User: A tryptophan lies on a strand at this site, near loops bearing leucines, prolines and charged residues. The target is an S9 family peptidase from Streptomycetaceae, possibly just one domain, and the binder is a 67-residue minibinder.

Target: MESPSTGAEHEAPTTRYAITADGAYAARLALDGESWFPERWTLDGPEPYAVPLPGGQPEEPGTEVHPMGDGRVLIHRLVERRHAFSLLYPTGPGTGELAVGAVECGSDTYVTLLPPAPGGERAYALAVCETSTAVWLVAGGAAGPERVAEVPGRCSGGVWLEPAGRMLALDRELAGRTKTVVVDLGRDGEVSPLLEIAPDSDDRLLLADPDSGLVVISSDAASPGQELLGWGVLGSTLPVRFPAALRLPDCTVTPFAIQPGQVLTPETCAVALRVDGPLGTWIATWHPTDPRLRHLPAPEGWLPSSGLWTPEGVLRLPCSTAQTPCGVAELTPPTATPPPAGAAKAEEPETPRPVPLQKAPLAKAAAG

Starting binder: SFRRKEAAERAKEFISSGRWKELVEILESLSDEELEELYEEFKEDPDASEDDIEFLYLMIQLALRRR

Modelled complex:
Amino acid sequence: MESPSTGAEHEAPTTRYAITADGAYAARLALDGESWFPERWTLDGPEPYAVPLPGGQPEEPGTEVHPMGDGRVLIHRLVERRHAFSLLYPTGPGTGELAVGAVECGSDTYVTLLPPAPGGERAYALAVCETSTAVWLVAGGAAGPERVAEVPGRCSGGVWLEPAGRMLALDRELAGRTKTVVVDLGRDGEVSPLLEIAPDSDDRLLLADPDSGLVVISSDAASPGQELLGWGVLGSTLPVRFPAALRLPDCTVTPFAIQPGQVLTPETCAVALRVDGPLGTWIATWHPTDPRLRHLPAPEGWLPSSGLWTPEGVLRLPCSTAQTPCGVAELTPPTATPPPAGAAKAEEPETPRPVPLQKAPLAKAAAG
Amino acid sequence: SFRRKEAAERAKEFISSGRWKELVEILESLSDEELEELYEEFKEDPDASEDDIEFLYLMIQLALRRR
Repeated sequence: MESPSTGAEHEAPTTRYAITADGAYAARLALDGESWFPERWTLDGPEPYAVPLPGGQPEEPGTEVHPMGDGRVLIHRLVERRHAFSLLYPTGPGTGELAVGAVECGSDTYVTLLPPAPGGERAYALAVCETSTAVWLVAGGAAGPERVAEVPGRCSGGVWLEPAGRMLALDRELAGRTKTVVVDLGRDGEVSPLLEIAPDSDDRLLLADPDSGLVVISSDAASPGQELLGWGVLGSTLPVRFPAALRLPDCTVTPFAIQPGQVLTPETCAVALRVDGPLGTWIATWHPTDPRLRHLPAPEGWLPSSGLWTPEGVLRLPCSTAQTPCGVAELTPPTATPPPAGAAKAEEPETPRPVPLQKAPLAKAAAG
Repeated sequence: SFRRKEAAERAKEFISSGRWKELVEILESLSDEELEELYEEFKEDPDASEDDIEFLYLMIQLALRRR
């Protein structure tokens, strides 16, 4: 029985499944026997299919992959202290590789890919040190990797706030506290505050829907040492709220997808949640106006924490089994709300700079 | 039977009060046949909501998969 590596590893790549913002492509490391290889999924047709992208040698388990909007796959490899980035694409039976370049970092720097940016033309990585974090453009630029921002503190997470891929939210640990900031990539990485529930709380932005402005957050402000899930709307005058329905005993609840396209009614957006309970993992769905969660079995082979909603309220869940190595299960929860008839006319928001979220009343959140 | 009804009442209480560890202990103590009987008795409870019935079913299926 082989134990996991004891290094500075905090997340195994075998569960990472990244989907483009528009849902058209996904990428992962797949396993053939004991050999890891990149794999691109094509999701926007009548049936999903996968394209293997093997190189000359198996990939290391720590290698990261990331789907691009044009169907190429960005790969992040670490060789010694060199973080190399390449774009992979199929060439018939083989794999083409276009080197983007590399970032060299000290041994105390952690480098990880950010979630796929809107538009699918650019990709970014965080390089995280003890006292600062750099944001690197690692695909879609004019020449090799380019540092586009530097943020004081140790950043983590990564949530895109609007459809142009200009506003990136990061959770920043500074002076022992975690708060969410916005990095404005259209203004030389200018940093501004977004989420602070209380001065001495740890607060994190988990998900955002760029269309509606719905956000899902966590905070321990109401109960020190216990993070509660909350929700709010970017640009709203209403405070962040912490519904009791999201507090499940002896479970870990992890939001993973927000229904898009609900521009005028963010509180009716469905939210998909992974639930890890005493007997295993399942799925829940919820929306802000629903007093309780709906609990659903996870499909066989579900790639946990992966999935997306259609605007019509169908939850699409990537699955891999021996019989169906590349599949999608679809669930239509009973409380899903179809988009308003006018959703297709929605225009780009005119206000590119997000305002800080309103603080939640702590008395409501502390009940429990 | 009396014991089956008692188990269904305890399951209902644990679901509604959020005592899910205690629910799991009940489910793991029962045979496959007893789990089916528990589910059928729970469905007949007029106070059990459709959501609670579906949740119990989910938990039973998870327990069976662990065996």

How do they meet?

Advisor: The structures and binding effects are all computed, so they are plausible estimates rather than measurements. The binder's second helix lies against target residues Leu248 to Cys251, Pro278 and Leu279. Its fourth helix meets Leu279, that tryptophan (Trp282), and the stretch from Arg292 to Pro297. Residues numbered above 200 are the target's, and the rest are the binder's.

User: What happens with tryptophan 20 to histidine and alanine 63 to isoleucine?

Advisor: Predicted binding is greatly reduced. Trp20 packs against Leu248, Pro249 and Cys251, whereas histidine only hydrogen-bonds to the Pro249 backbone. Ile63 touches Leu279 as alanine does, but Val24 loses Pro278 and Glu28 loses Leu279. The smaller, more polar ring probably covers this patch poorly, though either mutation could contribute.

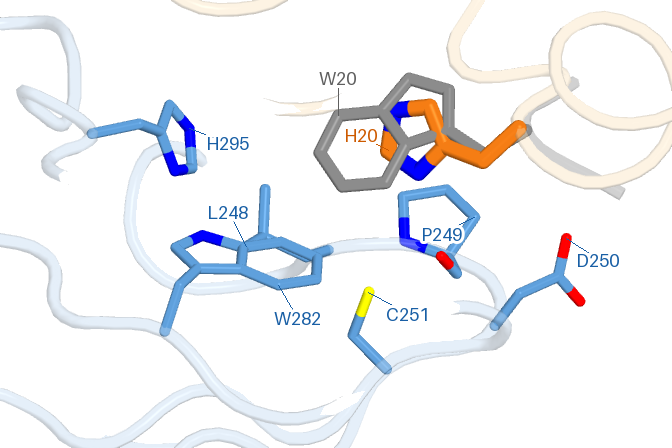
Tryptophan 20 to histidine near Leu248, Pro249 and Cys251, with the old side chain gray, the new one orange and target residues blue. These views use one predicted model apiece and draw its polar contacts as dashes; the text counts only contacts that most of the models share.

User: And glutamate 28 to tryptophan with phenylalanine 55 to serine?

Advisor: Predicted affinity falls sharply, and the binder finds no reliable placement. In the starting design, Glu28 rests on Leu279 and Phe55 on His295. Added bulk at one position or the missing ring at the other could be responsible.

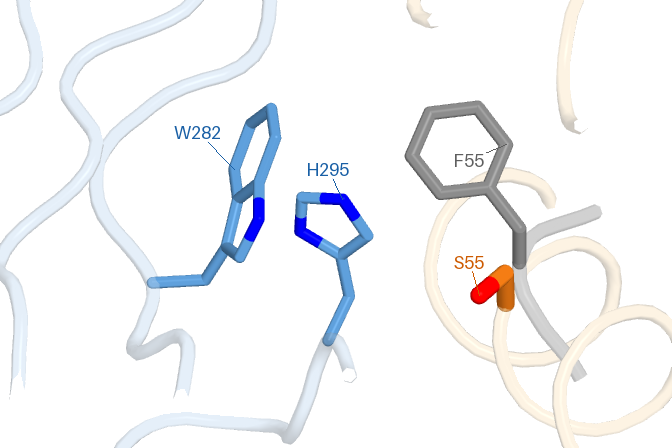
Phenylalanine 55 to serine, with Trp282 and His295.

User: What about lysine 21 to tyrosine and leucine 58 to phenylalanine?

Advisor: The pair is predicted to weaken binding. Tyr21 touches Asp250 and reaches Pro278, but cannot keep lysine's salt bridge to Asp250. Phe58 adds Leu296 to leucine's contacts with Trp282, His295 and Pro297, while Met59 loses Trp282. The extra packing apparently fails to repay those losses.

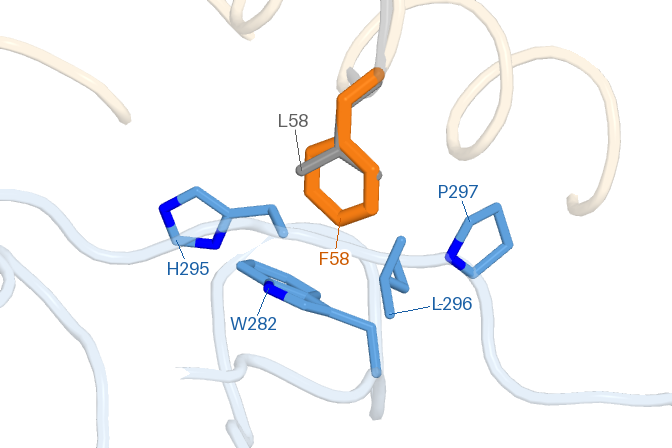
Leucine 58 to phenylalanine by Trp282, His295, Leu296 and Pro297, with the old binder laid onto the new pose.

User: How does arginine 4 to valine with glycine 18 to glutamate fare?

Advisor: Predicted binding is improved, and this design becomes the parent sequence. Neither residue at position 4, in the first helix, has a lasting target contact. Loop residue Gly18 grazes Pro249, and glutamate also brushes Arg247. Leu58 gains Leu296 as Met59 loses Leu279. An acid near an arginine may help, but these faint contacts explain little.

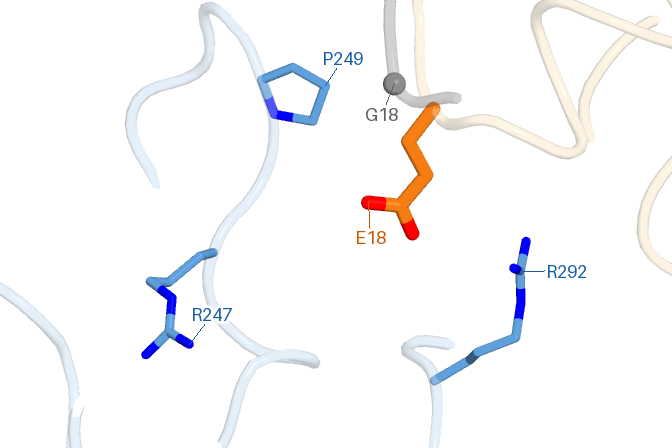
Glycine 18 to glutamate, with Arg247, Pro249 and Arg292.

User: What comes of arginine 10 to lysine, tryptophan 20 to tyrosine and methionine 59 to glutamine?

Advisor: Predicted affinity rises, so all three enter the parent sequence. Tyr20 keeps Leu248 and Cys251, gives up Pro249 and His295, and gains a backbone hydrogen bond with Asp250. Gln59 packs on Trp282 like methionine, and position 10 stays out of contact. The binder shifts, with Leu58 leaving His295 and Leu296 while Arg292 gains a salt bridge from Glu18 and a backbone hydrogen bond from Ile15. These polar links may explain the gain, but no single mutation can take credit.

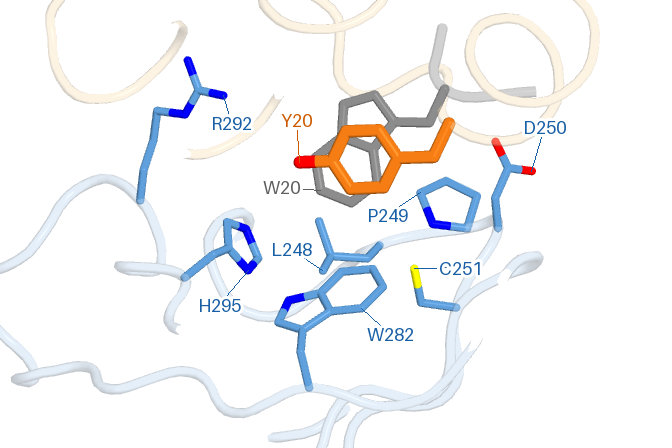
Tryptophan 20 to tyrosine, with Leu248, Asp250, Cys251 and Arg292.

User: What about serine 16 to aspartate, tyrosine 20 to phenylalanine and leucine 62 to arginine?

Advisor: Together they are predicted to weaken binding severely, leaving no trustworthy pose. In the parent sequence, Ser16 only skims Arg292, Tyr20 sits on Leu248 and Cys251, and Leu62 lies against Leu279 and Trp282. A charge between those last two hydrophobic residues is a plausible culprit, though the other mutations cannot be cleared.

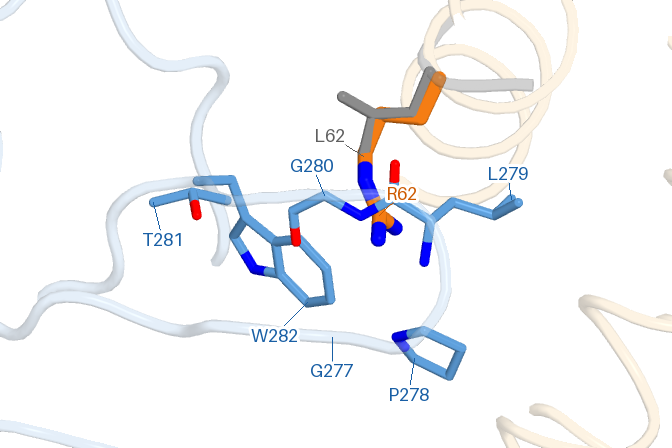
Leucine 62 to arginine near Leu279 and Trp282, with the variant laid onto the earlier design's pose.

User: And glutamate 18 to lysine, arginine 19 to alanine and isoleucine 26 to valine?

Advisor: Predicted binding is reduced. Lys18 trades glutamate's Leu248 contact and Arg292 salt bridge for Pro249 and a hydrogen bond to the Arg247 backbone. Ala19 loses a glancing touch on Asp250, and position 26 contacts nothing on the target either way. As the binder moves, Asp51 pairs with Arg292 and Leu58 regains His295 and Leu296, but Ile15 loses its hydrogen bond. The charge reversal is the likeliest cost.

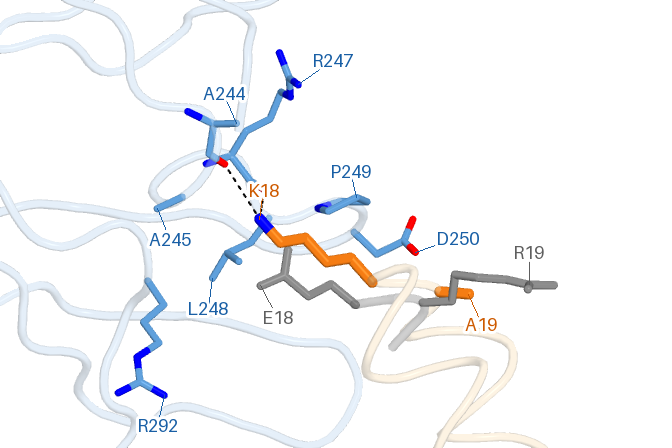
Glutamate 18 to lysine and arginine 19 to alanine, with Arg247, Pro249, Asp250 and Arg292.

User: What do leucine 58 to aspartate and alanine 63 to lysine do?

Advisor: They bring a steep fall in predicted affinity, and no dependable pose emerges. Leu58 normally packs against Trp282 and Pro297, and Ala63 just reaches Leu279. Both mutations put charges beside nonpolar surface, where shedding water is probably costly.

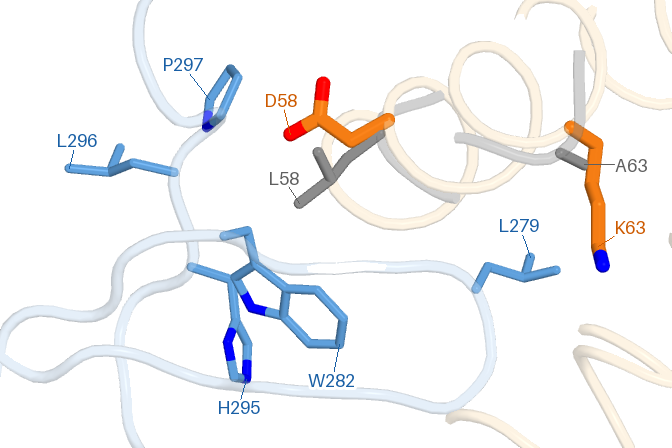
Leucine 58 to aspartate and alanine 63 to lysine near Leu279, Trp282 and Pro297, with the variant laid onto the earlier design's pose.

User: How about valine 24 to tryptophan and arginine 66 to isoleucine?

Advisor: Predicted binding is much reduced. Trp24 adds Cys251 to valine's contacts with Pro278 and Leu279. Ile66 loses arginine's hydrogen bond to the Pro278 backbone and hardly reaches Leu279. The binder shifts, gaining a salt bridge from Glu54 to Arg294 but losing Lys21's backbone hydrogen bond with Asp250. The large ring may wedge the second helix out of place, and the loss of Arg66 may also matter.

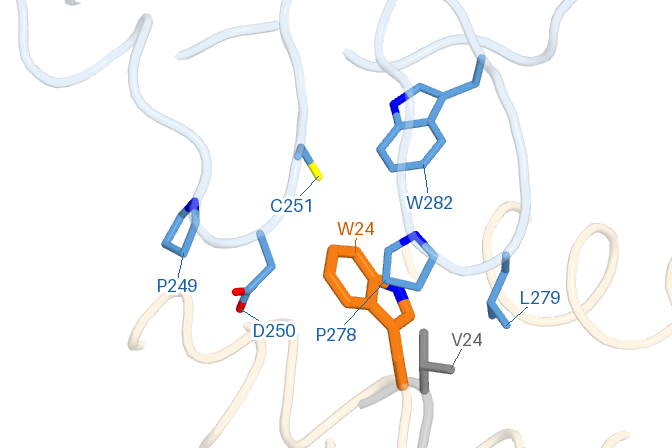
Valine 24 to tryptophan, with Cys251, Pro278 and Leu279.

User: What follows from isoleucine 15 to glutamate, tyrosine 20 to arginine and alanine 63 to isoleucine?

Advisor: For this design, predicted affinity falls a long way. Arg20 packs on Pro249 in place of tyrosine's contacts with Leu248, Asp250 and Cys251, while Ile63 presses more fully on Leu279. In the altered pose, residues 15 and 18 release Arg292, and Lys21 loses its hydrogen bond with Asp250. New salt bridges from Glu50 and Asp51 to Arg292 evidently do not compensate.

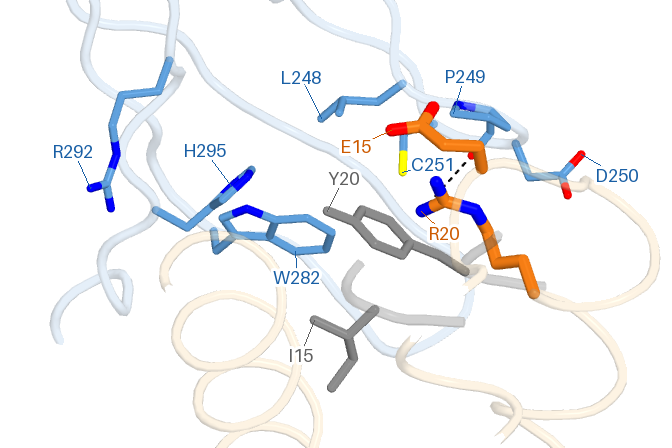
Tyrosine 20 to arginine and isoleucine 15 to glutamate, with Leu248, Pro249, Cys251 and Arg292.

User: And tyrosine 20 to arginine with serine 16 to aspartate?

Advisor: This too is predicted to weaken binding greatly. Arg20 merely skims Leu248, Pro249 and Asp250, and Asp16 loses serine's light touch on Arg292. The binder moves, again breaking the links from Ile15 and Glu18 to Arg292. The shared mutation suggests that a flexible, charged chain cannot replace the ring at position 20.

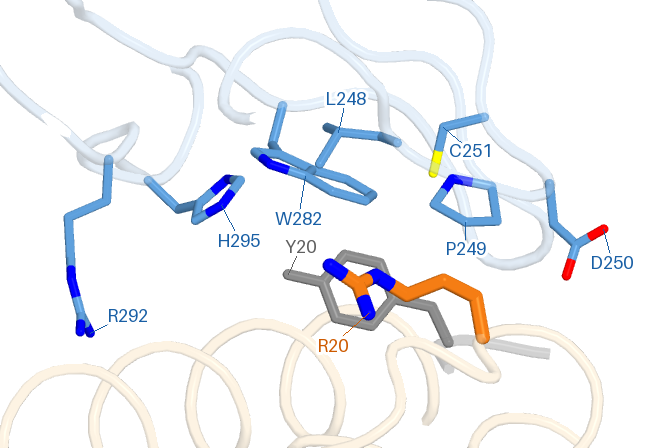
Tyrosine 20 to arginine, with Leu248, Pro249, Asp250 and Cys251.

User: What about lysine 12 to arginine and valine 24 to alanine?

Advisor: The pair is predicted to strengthen binding, and both mutations join the parent sequence. Position 12 has no stable target contact before or after, and Ala24 keeps valine's packing on Pro278 and Leu279. The contacts leave the gain unexplained, although a snug spot favoring small residues would also fit the tryptophan result.

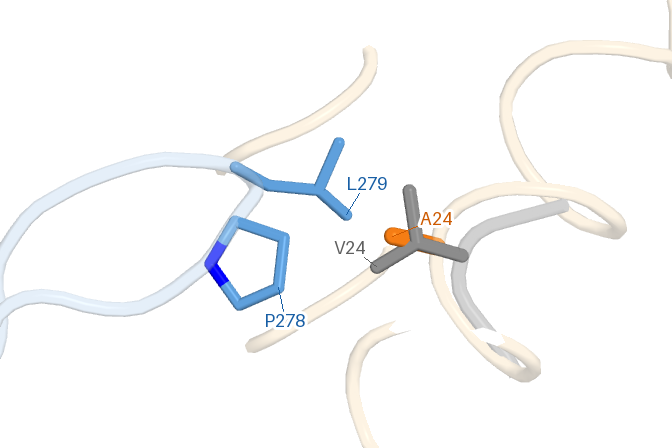
Valine 24 to alanine, with Pro278 and Leu279.

User: How do lysine 21 to tyrosine, aspartate 51 to threonine and leucine 62 to phenylalanine fare?

Advisor: Predicted affinity falls. Tyr21 keeps lysine's packing and backbone hydrogen bond with Asp250, and both it and Tyr20 reach Pro278. Phe62 meets Leu279, Gly280 and Trp282 just as leucine does. Thr51 loses aspartate's salt bridge to Arg294, a likely cost, as is removing the positive charge beside Asp250.

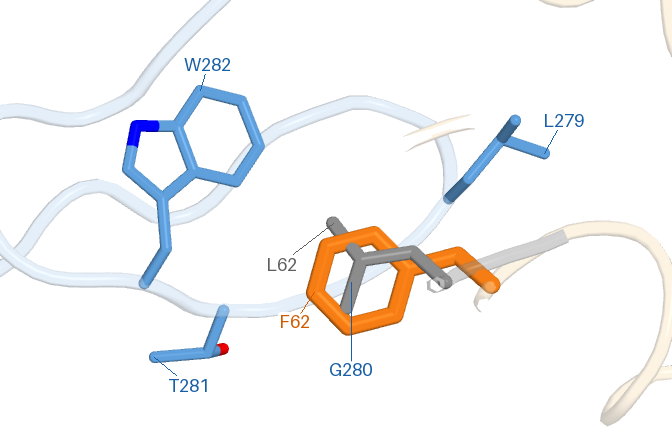
Leucine 62 to phenylalanine, with Leu279, Gly280 and Trp282.

User: And glutamate 28 to aspartate with leucine 62 to arginine?

Advisor: Predicted binding is sharply reduced. The shorter Asp28 no longer reaches Leu279. Arg62 still touches Gly280 and hydrogen-bonds to the Leu279 backbone, but loses leucine's packing on Leu279 and Trp282. Tyr20 also loses Trp282 and its bond with Asp250, while picking up Leu279. Both designs with Arg62 fare badly, suggesting this position needs a nonpolar side chain.

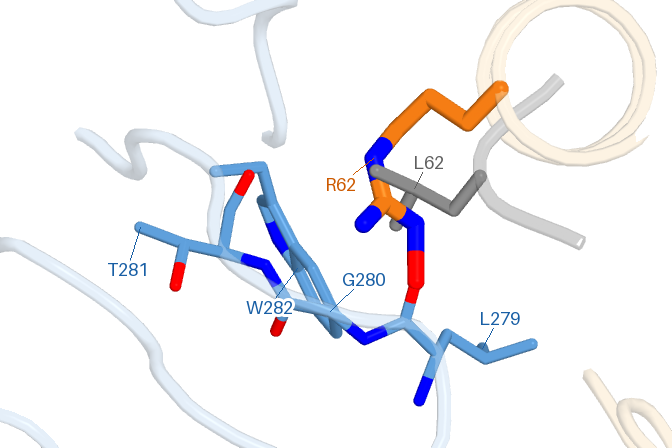
Leucine 62 to arginine, with Leu279, Gly280 and Trp282.

User: What happens with isoleucine 15 to valine and serine 16 to aspartate?

Advisor: Predicted binding is essentially unchanged, and the parent sequence stays. Val15 brushes Arg292 as isoleucine does, and Asp16 keeps the backbone hydrogen bond that Ser16 now makes with Arg292. This tolerance suggests that the earlier losses involving Asp16 come mainly from its companion mutations.

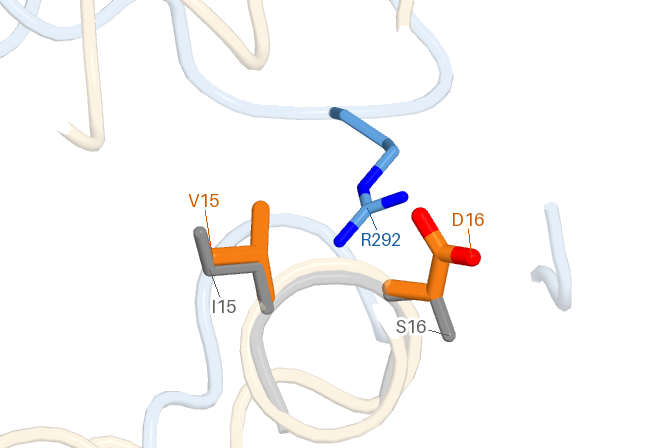
Serine 16 to aspartate and isoleucine 15 to valine, with Arg292.

User: Which design is best overall?

Advisor: The one carrying Val4, Lys10, Arg12, Glu18, Tyr20, Ala24 and Gln59. Its predicted binding is greatly improved over the start, and its interface is modelled with confidence.

Final binder: SFRVKEAAEKAREFISSERYKELAEILESLSDEELEELYEEFKEDPDASEDDIEFLYLQIQLALRRR

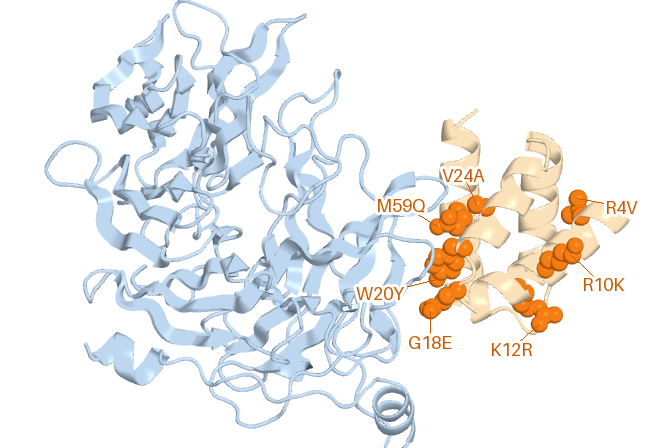
The whole final complex, with the target pale blue, the binder pale orange and side chains that differ from the start as orange spheres.

User: So what does this target want from a binder?

Advisor: The predictions favor a mostly nonpolar center around the target's Leu279 and Trp282. The binder supplies Phe55, Leu58 and Leu62, with Gln59 beside them, and Glu28, Ala63 and Arg66 line Leu279. Position 20 suits a sizeable aromatic ring such as tyrosine against Leu248 and Cys251, and position 24 a small residue against Pro278 and Leu279.

At the rim they favor complementary charges, with Glu18 by Arg292, Asp51 by Arg294 and Lys21 by Asp250. They disfavor histidine or arginine at 20, charges at 58 or 62, bulk at 24, and removing or reversing those rim charges. Because every design combines mutations, each single-position preference remains an inference.